The target is a Bet v I/Major latex protein domain-containing protein from Asteraceae.

Target sequence: MTIVSTEVEIFNSFPADKLFKIIANFHKLAPKAAPEIYKSITIIEGDGGVGTILSHVYGDGVPYATSKQKLDAIDVNNLCVDFTVFEGDMLSDYLDSIAHRVKISPTADGGAVYKHTTMFNCKGETKPTEDVLNQTNEGYKKVFKAIEAYILDNPDAY

Starting nanobody, numbered sequentially along the chain: EVQLVESGGGLVQPGGSLRLSCAASGRTISGYSLAWYRQAPGKGRELVAGITSRGSTDYADSVKGRFTISRDNAKNTLYLQMNSLRPEDTAVYYCAARPPWTPFVDGFEEKLMQYWGQGTLVTVSS

Predicted starting complex, target first:
Amino acid sequence: MTIVSTEVEIFNSFPADKLFKIIANFHKLAPKAAPEIYKSITIIEGDGGVGTILSHVYGDGVPYATSKQKLDAIDVNNLCVDFTVFEGDMLSDYLDSIAHRVKISPTADGGAVYKHTTMFNCKGETKPTEDVLNQTNEGYKKVFKAIEAYILDNPDAY
Amino acid sequence: EVQLVESGGGLVQPGGSLRLSCAASGRTISGYSLAWYRQAPGKGRELVAGITSRGSTDYADSVKGRFTISRDNAKNTLYLQMNSLRPEDTAVYYCAARPPWTPFVDGFEEKLMQYWGQGTLVTVSS
């Protein structure tokens, strides 16, 4: 068992508490902002708190159909959310799971930094390459930017 | 599990054509990156052509303009149309498939190919 980790940081002018509310509403915002990636995200167990299981149905821009993810932790005081992909085509014979951590930190200019850490829990000797890590980070950056643009165009969406 | 079975290999004269097929079973491969590899006697296995889930293609320089990779997701099948065949194209041709790692990942790295067919022999000879 080996964990391979990668992370991406995105600087943003939104205050940290607003950005955290956006992330807390990701399941509602992402299908609207980036429908080519997220066709729907549905709570199938739980109420949105820790232990909630979400079913992701992906759009035409994604190479696989679905996944299930569990919300492992929410830390409102530290603006941190942990969640894990525990089911989906991407897990195959290579991965036990993919864990994610989102951490939001305020900046001195009144904005915030969005940090997204992706942790691959590998079953065997095959590990993600640097190219896999880079494409993953660029993908999450694109999704974040799409949500940001959607919010700017729809300021009452959350 | 995905199982891959190649067909369409055979003996052909230089300048001839063959169409290779790779039938997948067990799961739909519509979301997978797919590739043809080949291995000539005494050589390592090399990428011939790849096609992403979104339809982007990549070709080895030695086959550009002569070979065309395609996929039919409804039939769960990968194809390689080989035209203007040369003796140096003689090899066992393998179908390979890689599941994505995340929603965003595509590509044809050999070590990430999870499923391989048994191979089909193509011989180009007078």

Binding was never measured here, and every structure and outcome below is a computed prediction.

## Mutant 1: position 103

The first edit was P to L at position 103 in CDR3, where the proline rested against target Y58, V62 and Y64. The predicted grip loosened sharply relative to the starting design, which remained the reference. The mutant could not be placed reliably on the target, so I can only infer that proline's compact ring suited this aromatic patch or held the loop in shape.

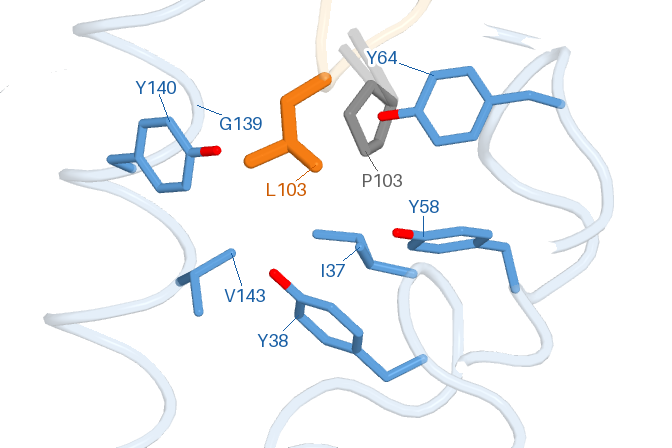
P to L at position 103, with the old side chain gray, the new one orange and target residues blue, including Y38, Y58 and Y64. These views use one predicted model apiece and draw its polar contacts as dashes; some don't hold up in repeat predictions, and the text doesn't count them.

## Mutant 2: position 102

Next came T to L at position 102 in CDR3. The threonine lay against target F120 and T136 and hydrogen-bonded to the latter. Predicted affinity was far lower than the reference's. No trustworthy binding mode emerged, but leucine is larger and has no hydroxyl, and either difference could have mattered.

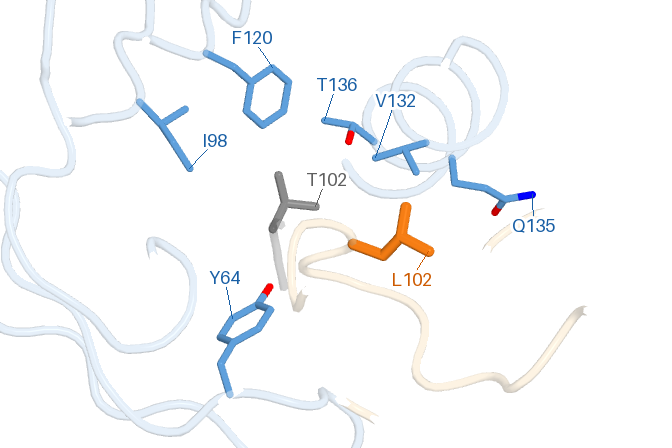
T to L at position 102, beside target F120, V132 and T136.

## Mutant 3: position 102

T to M at position 102 replaced the same contact with target F120 and T136 by a long, flexible side chain. This left the nanobody a much weaker binder in the prediction. Its placement was again uncertain, and flexibility apparently could not compensate for extra bulk or lost polarity.

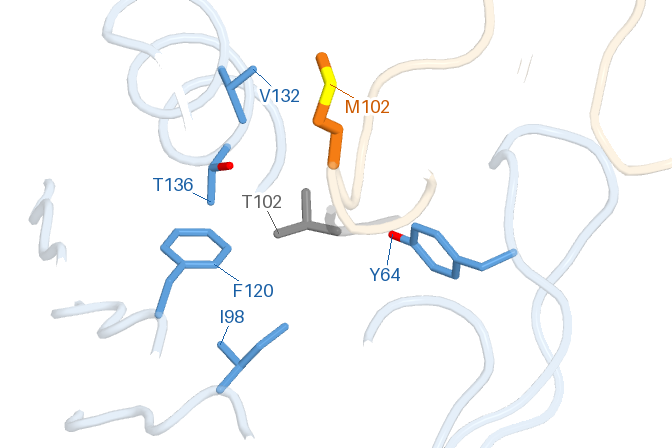
T to M at position 102, near target I98, F120 and T136.

## Mutant 4: position 102

T to V at position 102 kept roughly the shape that fitted against target F120, while removing the hydroxyl that bonded to target T136. The edit seemed to diminish predicted affinity, though less severely than leucine or methionine. Even this mutant had no dependable pose. Together, the three suggested that both small size and the hydroxyl counted, and T102 stayed.

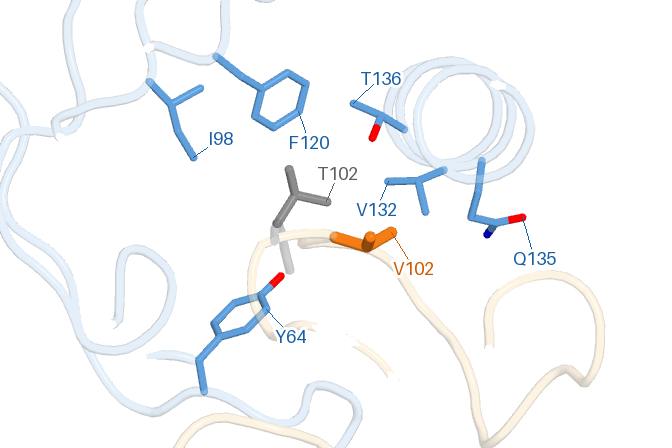
T to V at position 102, with target F120, Q135 and T136.

## Mutant 5: position 113

M to Y at position 113 altered a residue late in CDR3 that only grazed target Y94. The modelled grip tightened, and this mutant became the reference.

The tyrosine itself made no consistent contact with the target. Elsewhere, binder R27 settled against target D93, and binder L112 against target D131. An effect on loop conformation is plausible, but the contacts did not establish a cause.

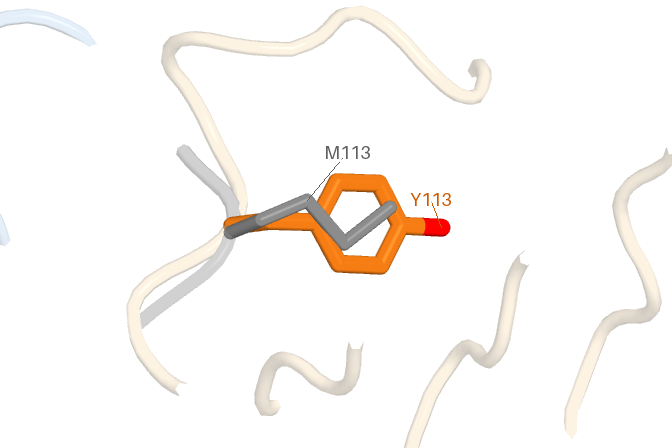
M to Y at position 113, with the old binder laid onto the new pose and no target residue near enough to draw.

## Mutant 6: position 101

The next edit was W to R at position 101 in CDR3. The tryptophan nestled among target Y94, L95, F120, T126, K127, P128 and V132, with a backbone hydrogen bond to Y94. Computed affinity fell far below the reference's. The complex was too uncertain to read, but a charged, flexible side chain was probably a poor substitute for an indole in this largely hydrophobic pocket.

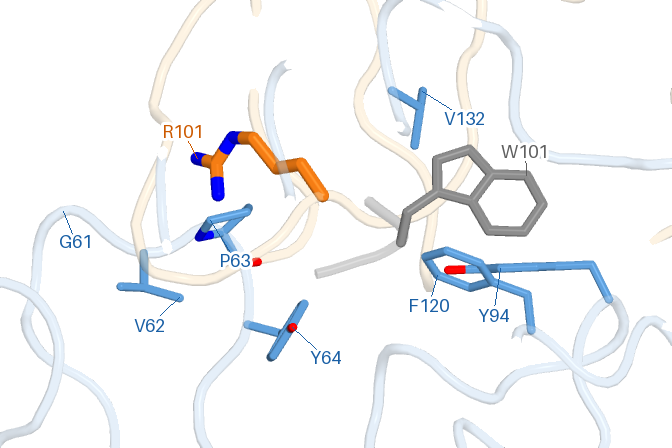
W to R at position 101, laid onto the earlier design's pose, with target Y64, Y94, F120 and V132.

## Mutant 7: position 101

W to F at position 101 put a smaller aromatic ring in place of the indole that spanned target L95, F120 and P128. The result was predicted to be a far weaker binder, and W101 was retained. No reliable pose was found. Aromatic character alone seemed insufficient, perhaps because the pocket needed the indole's full breadth.

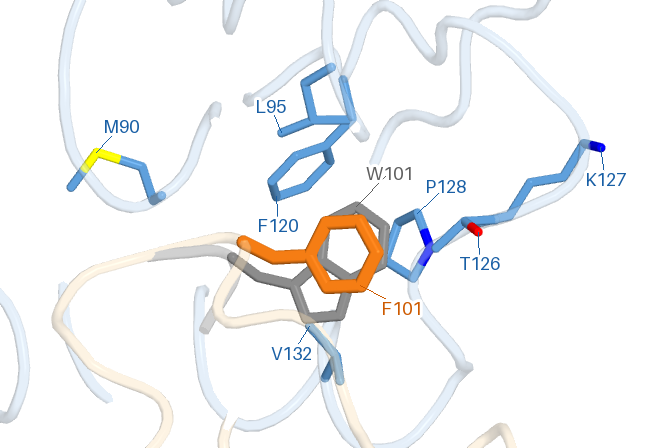
W to F at position 101, among target L95, F120, P128 and V132.

## Mutant 8: position 100

P to N at position 100 replaced a CDR3 proline that touched target P63, Y64, M90 and Y94. The edit appeared to enhance predicted affinity and joined Y113 in the reference.

The asparagine still lay against target P63 and Y64 and made a backbone hydrogen bond to target Y94, as binder G31 now did too. Binder R54 traded a bond to the backbone of target Y64 for a backbone-to-backbone bond with target P63. Binder W101 reached target C122 but lost its bond to Y94, and binder T102 lost its bond to target T136. Removing proline frees a backbone NH and relaxes the chain, which may have let the loops reseat.

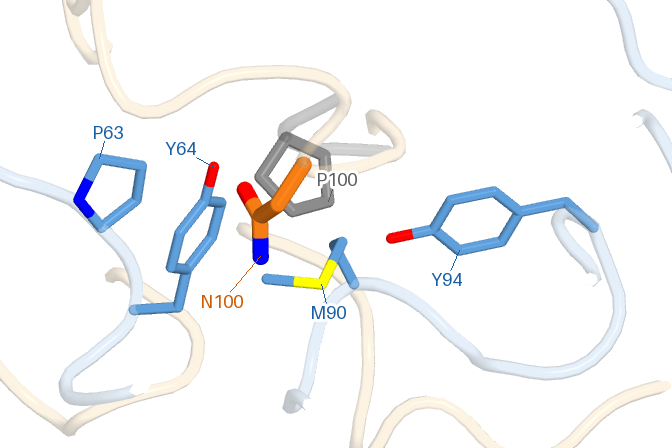
P to N at position 100, beside target P63, Y64, M90 and Y94.

## Mutant 9: position 106

D to T at position 106 changed a CDR3 aspartate that by now only brushed target Q135. The predicted grip tightened, and the edit was carried forward with N100 and Y113.

The threonine leaned on target P63. Binder T102 recovered its hydrogen bond to target T136, while binder Y32 and V105 gained contact with target D93 and V132, respectively. Binder W101, Q114 and Y115 drew away from target C122, T129 and T126, respectively. Shedding a charge with no evident partner may have lowered the cost of burying this part of the loop.

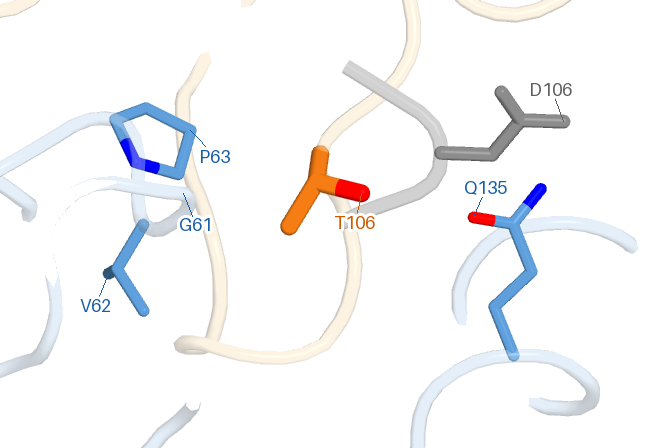
D to T at position 106, near target G61, V62, P63 and Q135.

## Mutant 10: position 99

P to Y at position 99 replaced a CDR3 proline resting on target Y94. Modelled affinity was far lower than the reference's.

The tyrosine nevertheless lay against target D93 and Y94 and hydrogen-bonded to target S92 and the backbone of M90, S92 and D93. Binder Y32, N100 and W101 also gained hydrogen bonds. However, binder R27 lost its salt bridge to target D93, and binder G31 and R54 lost their backbone bonds to target Y94 and P63. I suspect the large ring made its contacts at the expense of CDR1 and CDR2.

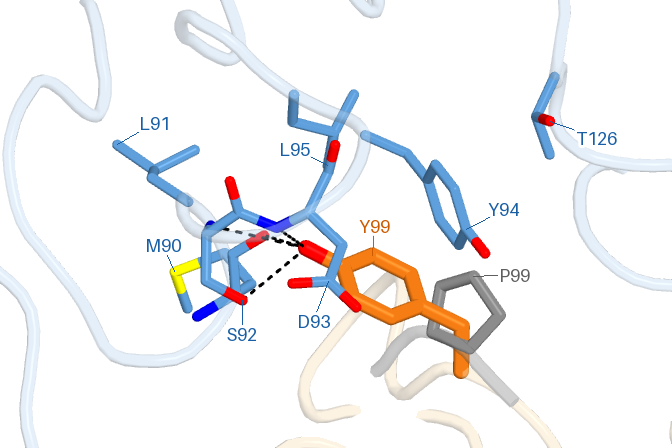
P to Y at position 99, with target M90, S92, D93 and Y94.

## Mutant 11: position 106

T to I at position 106 made the side chain touching target P63 larger and nonpolar. The nanobody was predicted to be about as good a binder, and the reference kept threonine. Isoleucine only skimmed target I37, G61, P63 and Q135, and binder E109 lost its hydrogen bond to Q135. This fitted the idea that removing aspartate mattered more than supplying a hydroxyl.

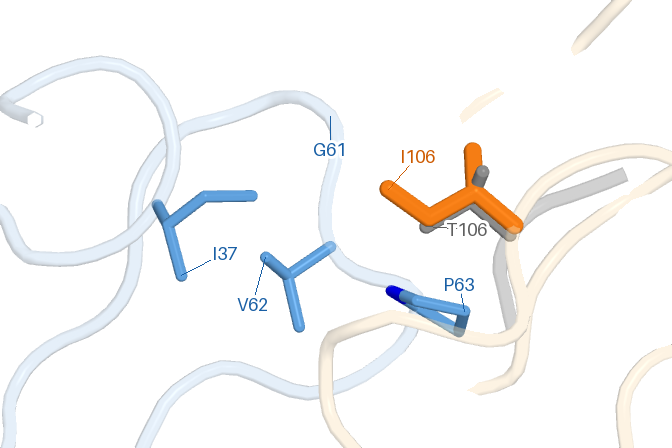
T to I at position 106, near target I37, G61, V62 and P63.

## Mutant 12: position 31

G to P at position 31 altered a CDR1 glycine that made a backbone hydrogen bond to target Y94. The edit seemed to reduce computed affinity and was not kept.

Proline preserved that bond and added packing against target Y94, and binder Y115 met target T126. The salt bridge from binder K111 to target D131 disappeared, however. The local contacts did not explain the decline, though a stiffer CDR1 might have shifted the binder's seating.

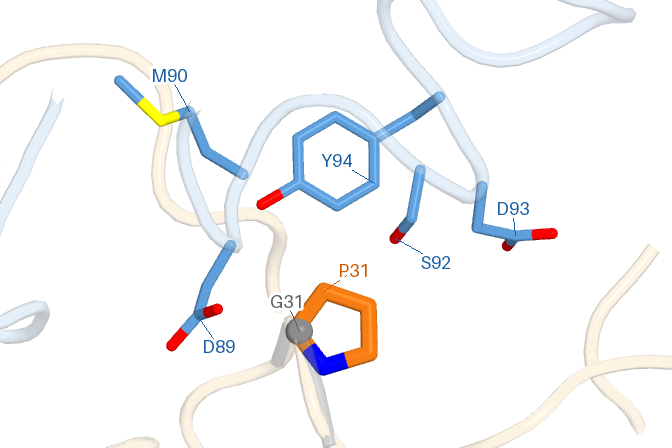
G to P at position 31, beside target S92, D93 and Y94.

## Mutant 13: position 103

P to I at position 103 returned to the proline lying on target Y58, V62 and Y64. The predicted grip loosened, so the reference stood. Isoleucine kept those neighbours, reached target Y38 and made a backbone hydrogen bond to target Y64. Since leucine had also lost ground, proline's shape or backbone restraint probably mattered more than added hydrophobic surface.

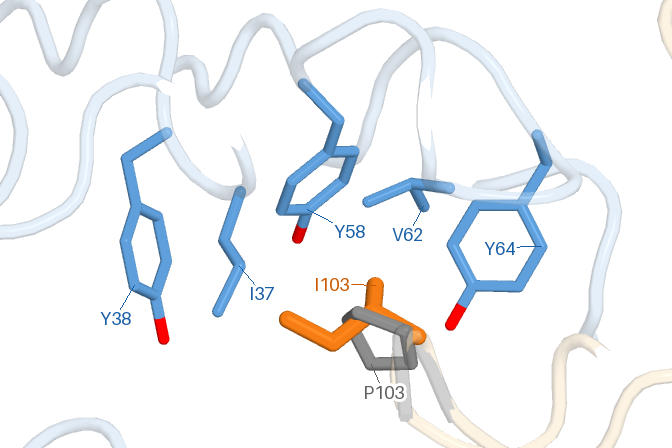
P to I at position 103, among target Y38, Y58, V62 and Y64.

## Mutant 14: position 104

F to Y at position 104 added a hydroxyl to the CDR3 ring seated against target I37, T136, G139, Y140 and V143. Predicted affinity was similar to the reference's, and phenylalanine stayed. Tyrosine preserved the packing and hydrogen-bonded to target Y38, which perhaps just repaid the cost of taking the hydroxyl out of water.

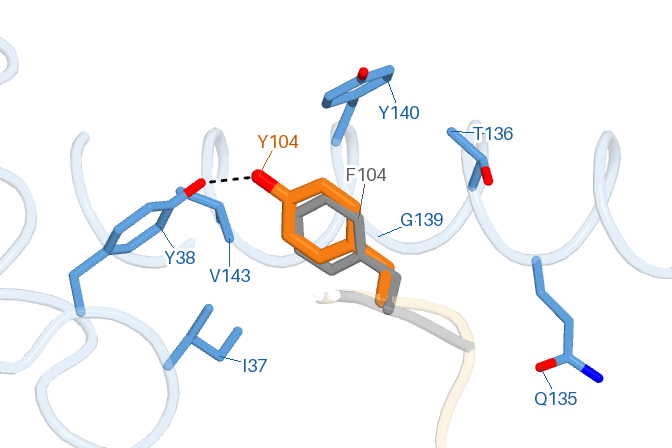
F to Y at position 104, with target I37, Y38, Y140 and V143.

## Mutant 15: position 54

R to I at position 54 changed a CDR2 arginine lying along target P63, Y64 and A65. It hydrogen-bonded to the backbone of target G59 and V62, and its own backbone paired with that of P63. The edit left a weaker predicted binder and was dropped. Isoleucine retained only the packing against target P63 and Y64, suggesting that this target loop favored a long hydrogen-bond donor.

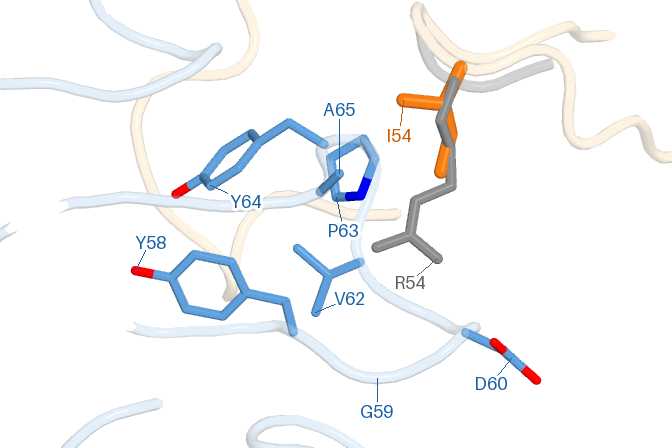
R to I at position 54, beside target G59, V62, P63, Y64 and A65.

## The final design

The best design combined M to Y at position 113, P to N at position 100 and D to T at position 106. It was predicted to bind far better than the start, with a confidently modelled interface.

Final sequence: EVQLVESGGGLVQPGGSLRLSCAASGRTISGYSLAWYRQAPGKGRELVAGITSRGSTDYADSVKGRFTISRDNAKNTLYLQMNSLRPEDTAVYYCAARPNWTPFVTGFEEKLYQYWGQGTLVTVSS

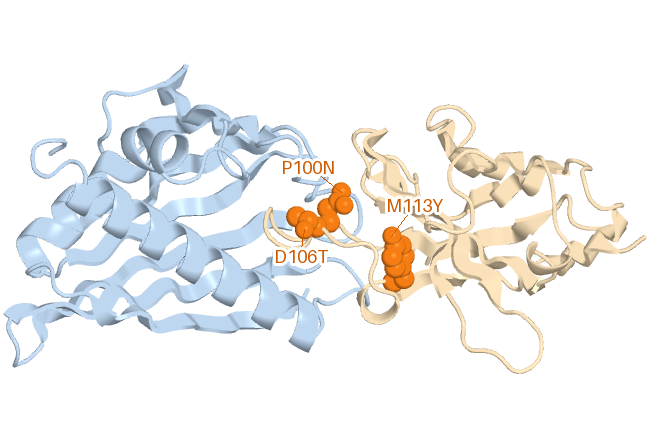
The final complex, with the target pale blue, the binder pale orange and the side chains that differ from the start as orange spheres.

The predictions favored an interface built on binder residues 101 to 104: a broad tryptophan at 101, a small hydroxyl-bearing threonine at 102, proline at 103, and phenylalanine or tyrosine at 104. Around that core, they preferred asparagine to proline at 100, an uncharged threonine or isoleucine at 106, and tyrosine at 113, which probably acted indirectly. They also favored keeping binder P99 and G31 beside target Y94, and binder R54 bonded to the target backbone between G59 and P63.

They argued against shrinking or charging binder position 101, enlarging 102 or removing its hydroxyl, adding bulk at 99 or 103, stiffening 31, and making 54 nonpolar. Extra contacts at an edited residue did not by themselves signal better predicted binding, especially when hydrogen bonds or salt bridges were lost elsewhere.